Minibinder mutants against the transcriptional regulator MT3179

Target, the uncharacterized HTH-type transcriptional regulator MT3179 of Mycobacterium tuberculosis: MAVSDLSHRFEGESVGRALELVGERWTLLILREAFFGVRRFGQLARNLGIPRPTLSSRLRMLVELGLFDRVPYSSDPERHEYRLTEAGRDLFAAIVVLMQWGDEYLPRPEGPPIKLRHHTCGEHADPRLICTHCGEEITARNVTPEPGPGFKAKLASS

Starting design, an 81-residue minibinder: PSAEELFKRLLELVKNNASSEEIIAVLEQLIEAFKDQPELRDDMILLKQYFEGDKDMMFSKDDADEIIIEFAKEWRRRLAQ

Structure prediction before any mutation:
């Protein structure tokens, strides 16, 4: 509660809270690399071109937030890798949506640099938001936001 | 001492498995010597954290060795100019 300087029309807005944790550019790119199977500090640093102190700070934060586990894989000398937790893996859809948006609206002359093969069907994945009640695609044009049980309006704020 | 002399001493101390205290003392001097060169300075800060034995360190001995190797390559490149 005390941390939310960014309160707008209501307290605890969910996207804003997520962005306070994972809305930093390097943080999202680290998550992307982890989804592509990169698990080790040195490889993350090389793949991203991120300064090592920044990577160290971001990985520490991600472990503390419970998005990565720091996992030993050797003891002599001691070596660690970083594996996504369930909470970390649950951000995959957001990364894929950003990738799809970038491919569509910021296209490269050579086309998309990455395609995702869906192992179940063997095709290149084209994921979409689907309503679990009716199977129809969810878009910005066919939903209306409504107050949920956690809604608290900010009436005294100008 | 010059930054070159300090780095040569660092390499010698690490190669000879000197005490962490001796290695840290040289790293502190290198951090000051590179105060105007953040990429080099920040790598020395990370090496200092490694030798201080922080159990929550985000990188391993392999990464510390890589920092030293990369720094040696960068320093040789600068001396060749």
């Amino acid at each position: 509660m005390a941390v939310s300087d960014l309160s707008h029309r209501f307290e605890g807005e969910s996207v804003g809270r997520a962005l306070e944790l994972v809305g930093e550019r390097w943080t999202l790119l680290i998550l992307r690399e982890a989804f592509f199977g990169v698990r080790r500090f040195g490889q993350l640093a090389r793949n991203l071109g991120i300064p090592r102190p920044t990577l160290s700070s971001r990985l520490r934060m991600l472990v503390e937030l419970g998005l990565f586990d720091r996992v030993p894989y050797s003891s002599d000398p001691e070596r660690h890798e970083y594996r996504l937790t369930e909470a970390g893996r649950d951000l995959f859809a957001a990364i894929v949506v950003l990738m799809q948006w970038g491919d569509e609206y910021l296209p490269r002359p050579e086309g998309p640099p990455i395609k995702l093969r869906h192992h179940t069907c063997g095709e290149h994945a084209d994921p979409r938001l689907i309503c679990t009640h009716c199977g129809e695609e969810i878009t910005a044009r066919n939903v209306t936001p409504e107050p949920g049980p956690g809604f608290k309006a900010k009436l005294a704020s100008s | 001492p010059s930054a070159e002399e300090l780095f040569k001493r660092l390499l010698e101390l690490v190669k000879n498995n000197a005490s962490s205290e001796e290695i840290i003392a040289v790293l502190e001097q290198l951090i000051e010597a590179f105060k105007d060169q953040p990429e080099l300075r920040d790598d020395m800060i990370l090496l200092k954290q490694y030798f201080e034995g922080d159990k929550d360190m985000m990188f391993s001995k392999d990464d510390a060795d890589e920092i030293i190797i990369e720094f040696a390559k960068e320093w040789r490149r600068r001396l060749a100019q």

The target site comprises F41, G42, R46, R52, P53, S56, L59, R60 and V63 in helices, R70, R79, H80 and Y82 in strands, and P77 and E78 in a loop. All structures and binding effects here are inferred by computation, and none is measured.

1. M58R with E70Q is predicted to destabilize the complex relative to the starting design. Binder position 58 lies in a loop and position 70 in helix 4. Neither design can be placed reliably on the target, so contacts offer no explanation. The start remains the running best.

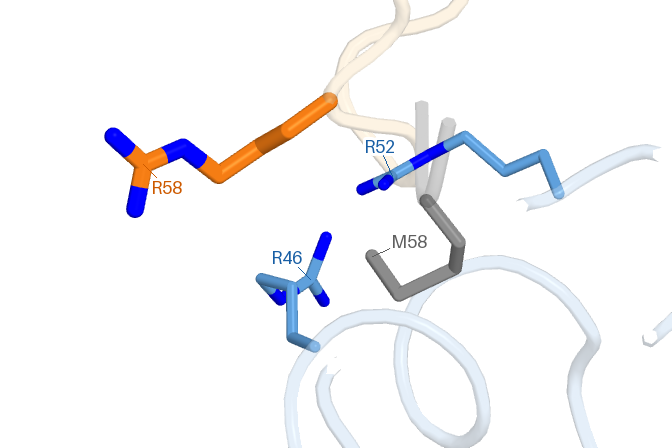
M58R near target R46 and R52, with the old binder laid onto the new pose (old side chain gray, new orange, target residues blue). The close-ups each come from a single predicted structure, whose polar contacts are dashed; only those that persist from model to model count as bonds in the text.

2. D62E, in helix 4, is also predicted to destabilize the complex and is dropped. The side chain keeps its charge and grows by a methylene, but with both poses uncertain the cause is unclear.

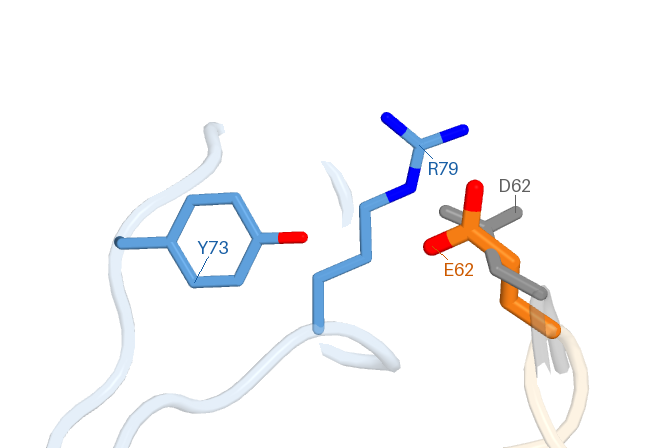
D62E with target Y73 and R79.

3. The loop mutation M57V is predicted to stabilize the complex and becomes the running best. The binder now has a defined pose, in which V57 only grazes target S56 and R70 while its neighbour M58 sits against the target. The shorter, β-branched valine may help by restricting the loop's shape.

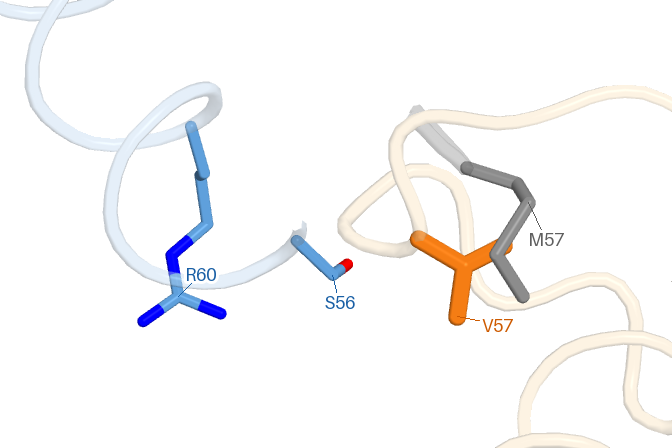
M57V with target S56 and R60.

4. M58L gives a less stable predicted complex, so methionine stays. Binder M58 nestles among target S56, L59, R60, V63, R70 and Y82, and its backbone hydrogen-bonds to Y82. With leucine the pose becomes uncertain, suggesting that this pocket suits a flexible, unbranched chain and that hydrophobicity is not enough.

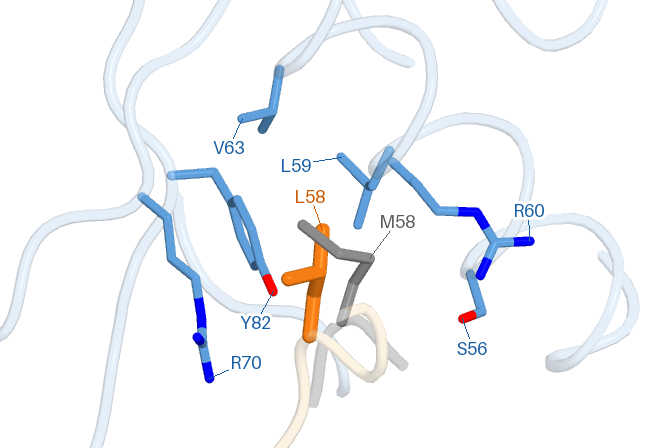
M58L among target S56, L59, R60, V63, R70 and Y82.

5. M58D is predicted to destabilize the complex severely and is discarded. No reliable pose remains. Aspartate probably cannot fill the space methionine occupies beside target L59, V63 and Y82, and its charge would be costly to bury.

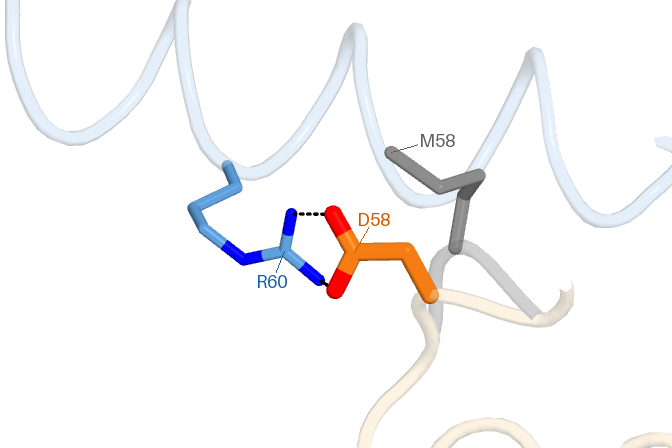
M58D near target R60, with the old binder laid onto the new pose.

6. For L46I, in helix 3, the prediction is a destabilized complex, and leucine is kept. Both side chains rest against target R52 and P53. Binder D43 and E70 gain salt bridges to target R52, and binder E66 meets target R46, while binder D56 leaves target R60. These contacts do not readily explain the decline.

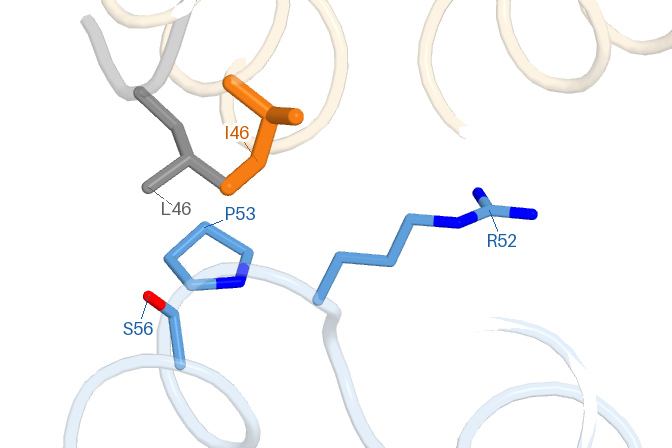
L46I with target R52, P53 and S56.

7. S60K and D63M together are predicted to destabilize the complex strongly, and neither is retained. In the running best, loop residue S60 lies against target R79, while D63 in helix 4 touches target F41 and hydrogen-bonds to the backbone of target G42. The mutant has no dependable pose. Adding a positive charge and removing a negative one may be unfavorable beside so many arginines, though the effects cannot be separated.

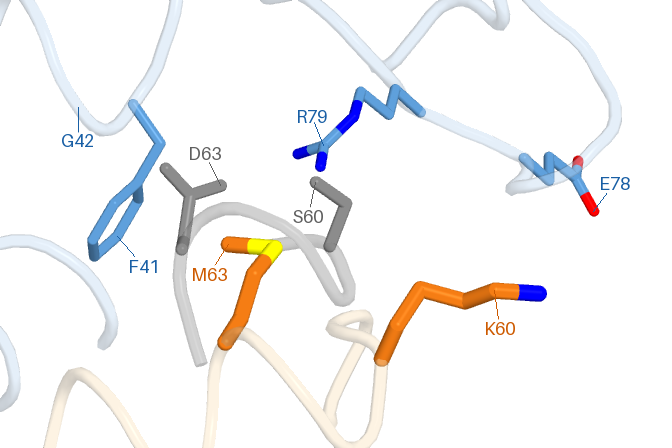
S60K and D63M with target F41, G42, E78 and R79.

8. K55F brings a large predicted destabilization and is set aside. The loop lysine only brushes target R70, yet with phenylalanine the pose is unresolved. So slight a contact does not account for the result; a change in loop conformation is one possibility.

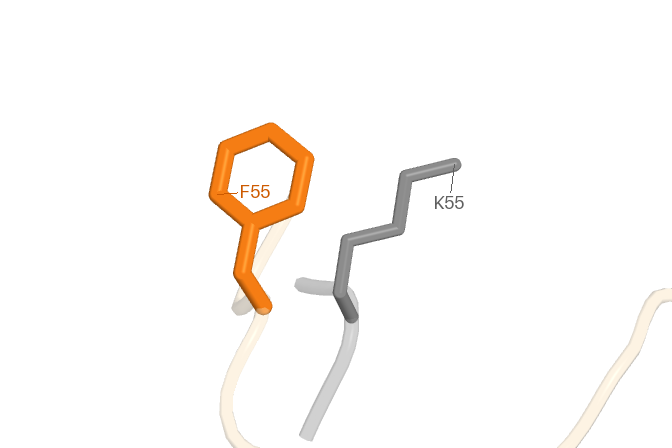
K55F, with no target residue close enough to be drawn.

9. D62G with F71D, both in helix 4, is predicted to stabilize the complex greatly, and the pair joins V57 in the running best. Position 62 trades a salt bridge to target R79 for a backbone-to-backbone hydrogen bond with target E78. Where F71 has no persistent contact, D71 forms a salt bridge with target R52. Binder D43 also pairs with R52 as binder E66 releases it. The backbone of binder F59 gains a hydrogen bond to target R70, and binder D63 loses target F41 and G42. Glycine plausibly permits a close backbone approach while aspartate complements the arginine, but this mutant alone cannot divide the credit.

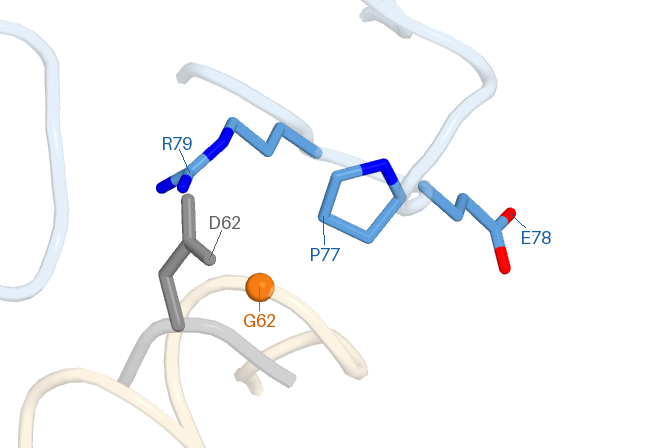
D62G with target P77, E78 and R79.

10. Combining V57W and M58R is predicted to destabilize the complex sharply, leaving the running best unchanged. Binder V57 lightly touches the target, while M58 fills its pocket and makes backbone hydrogen bonds to target S56 and Y82. The mutant cannot be placed with confidence. Tryptophan's bulk, arginine's charge beside target R60, or both could be responsible.

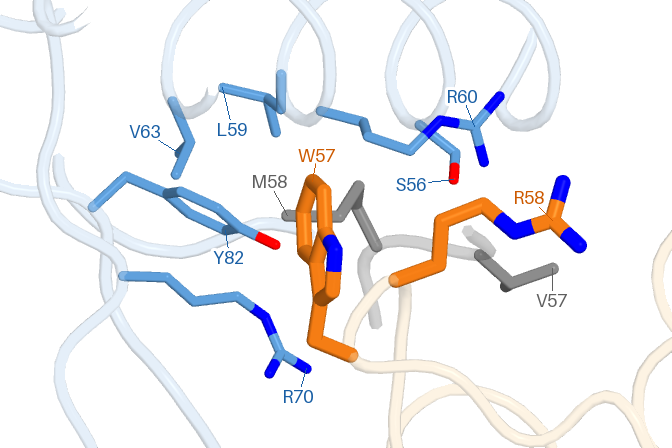
V57W and M58R with target S56, L59, R60, V63, R70 and Y82.

11. D65I, in helix 4, leaves predicted stability essentially unchanged and is not carried forward. Aspartate has no lasting target contact, whereas isoleucine reaches target P77. Binder S60 shifts its hydrogen bonds from target R70 and H80 to the backbones of target E78 and H80. Target R60 gains a hydrogen bond from the binder's K55 backbone and loses contact with binder D56. The gains and losses may simply cancel.

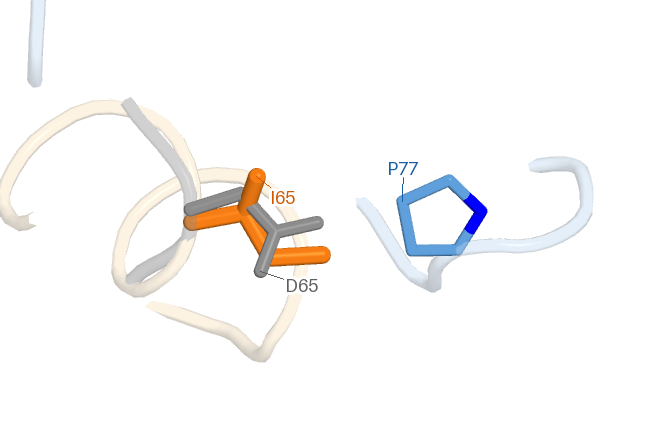
D65I with target P77.

12. E70D is predicted to be about neutral, so glutamate stays. Either acid bridges target R46 and R52, which suggests that charge matters more than reach here. Binder M58 loses contact with target V63, and binder F59 its backbone hydrogen bond to target R70, at no evident net cost.

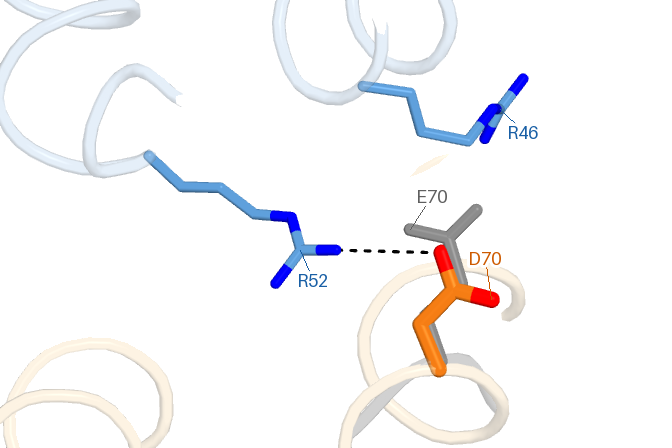
E70D with target R46 and R52.

13. G62Y is predicted to destabilize the complex and is not kept. Tyrosine leans on target P77 and R79, but glycine's backbone hydrogen bond to target E78 disappears. Binder S60 gains a bond to the E78 backbone and loses one to target R70, and packing is lost between binder D43 and target R52 and between binder M58 and target V63. The ring's new contacts apparently do not repay the disturbance.

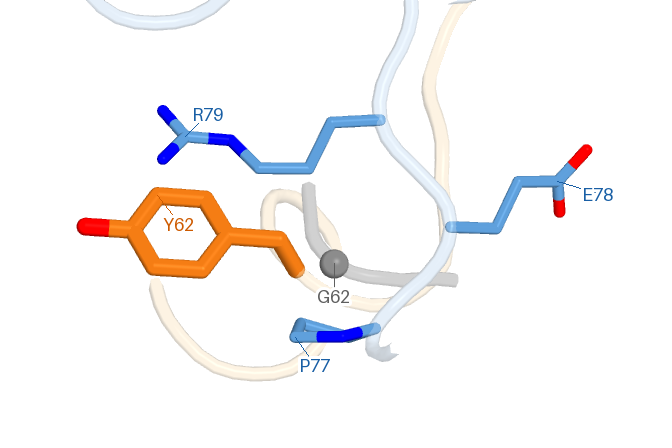
G62Y with target P77, E78 and R79.

14. With G62D, the predicted complex is heavily destabilized, so glycine remains. The pose that includes the backbone bond to target E78 gives way to an uncertain one. Because this reversion leaves D71 in place, it shows that glycine matters in this background and that D71 is insufficient without it.

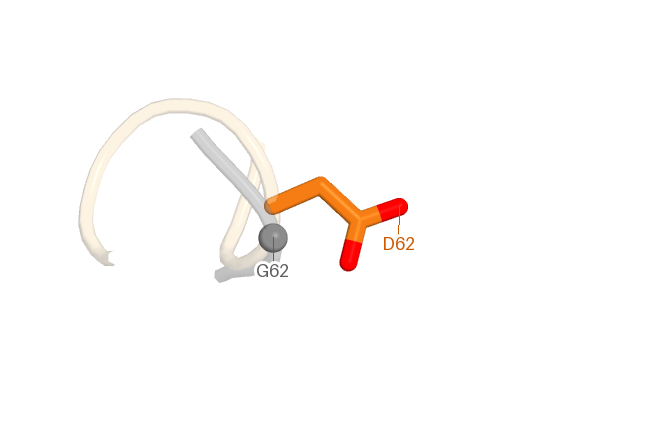
G62D, with the old binder laid onto the new pose and no target residue close enough to be drawn.

15. F59L, in the binder's loop, is predicted to stabilize the complex and enters the running best. Like phenylalanine, leucine contacts target F41 and hydrogen-bonds through its backbone to target R70. Binder D63 returns to F41, and binder S60 gains a bond to the backbone of target H80. Meanwhile S60 no longer rests on target E78, nor binder M58 on target V63. The smaller hydrophobic side chain may let its neighbours settle more favorably.

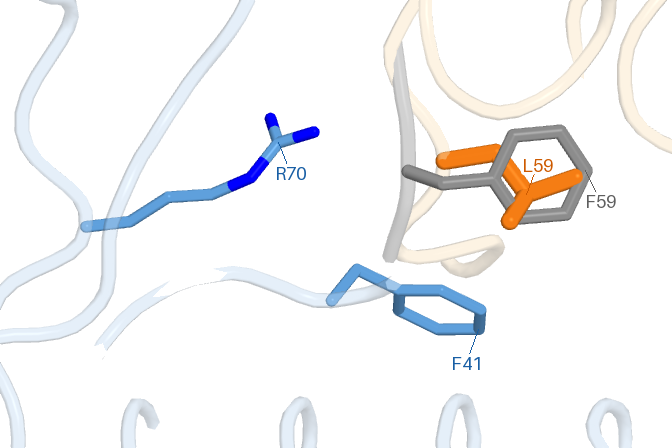
F59L with target F41 and R70.

16. G62E is predicted to destabilize the complex slightly and is not adopted. Glutamate lies along target R79 and forms a salt bridge with it, replacing the backbone bond to target E78. Binder S60 moves from target H80 to E78, and binder M58 loses target R70. The salt bridge may partly compensate. Glutamate fares worse than aspartate in the starting design, however, so its merit probably depends on the surrounding sequence.

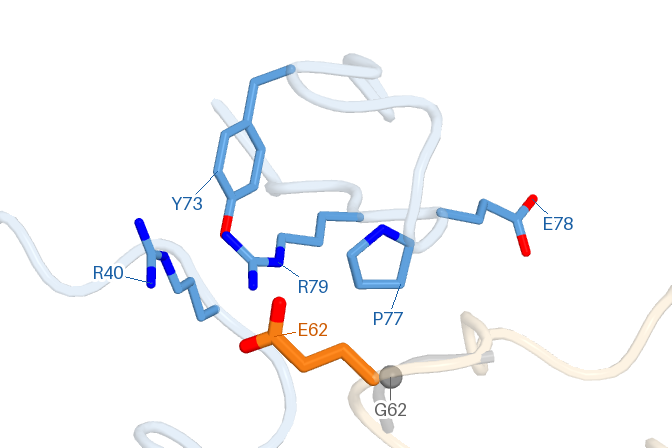
G62E with target R40, Y73, P77, E78 and R79.

The best design overall carries M57V, F59L, D62G and F71D. It has a confidently modelled interface and is predicted to form a far more stable complex than the start.

Final sequence: PSAEELFKRLLELVKNNASSEEIIAVLEQLIEAFKDQPELRDDMILLKQYFEGDKDVMLSKGDADEIIIEDAKEWRRRLAQ

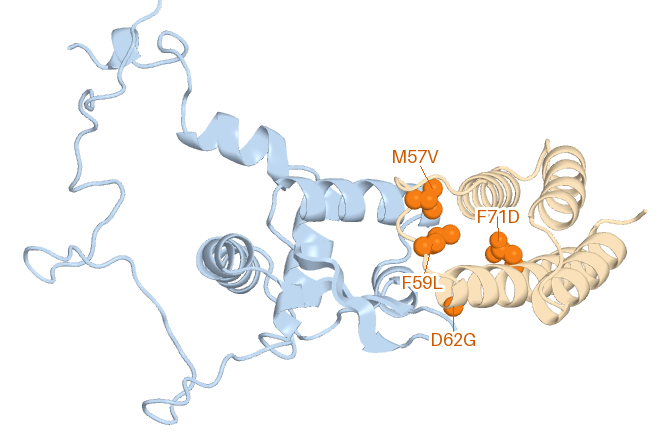
The whole final complex, with the target pale blue, the binder pale orange and the side chains that differ from the start as orange spheres.

The predictions favor a binder loop anchored by methionine at 58, set among target S56, L59, R60, R70 and Y82. Valine is preferred to methionine at binder position 57, and leucine to phenylalanine at 59, against target F41. Binder S60 hydrogen-bonds to target H80, and glycine suits position 62, where the backbone meets target E78.

On the helices, the favored design sets L46 against target R52 and P53 and matches the target's arginines with acids. Binder D43, E70 and D71 surround R52, E70 also reaches R46, and E66 pairs with R79. Either acid serves at position 70.

The predictions argue against leucine or aspartate at binder position 58, isoleucine at 46, phenylalanine at 55, and the combinations S60K with D63M and V57W with M58R. They also disfavor replacing G62: slightly with glutamate, plainly with tyrosine and strongly with aspartate.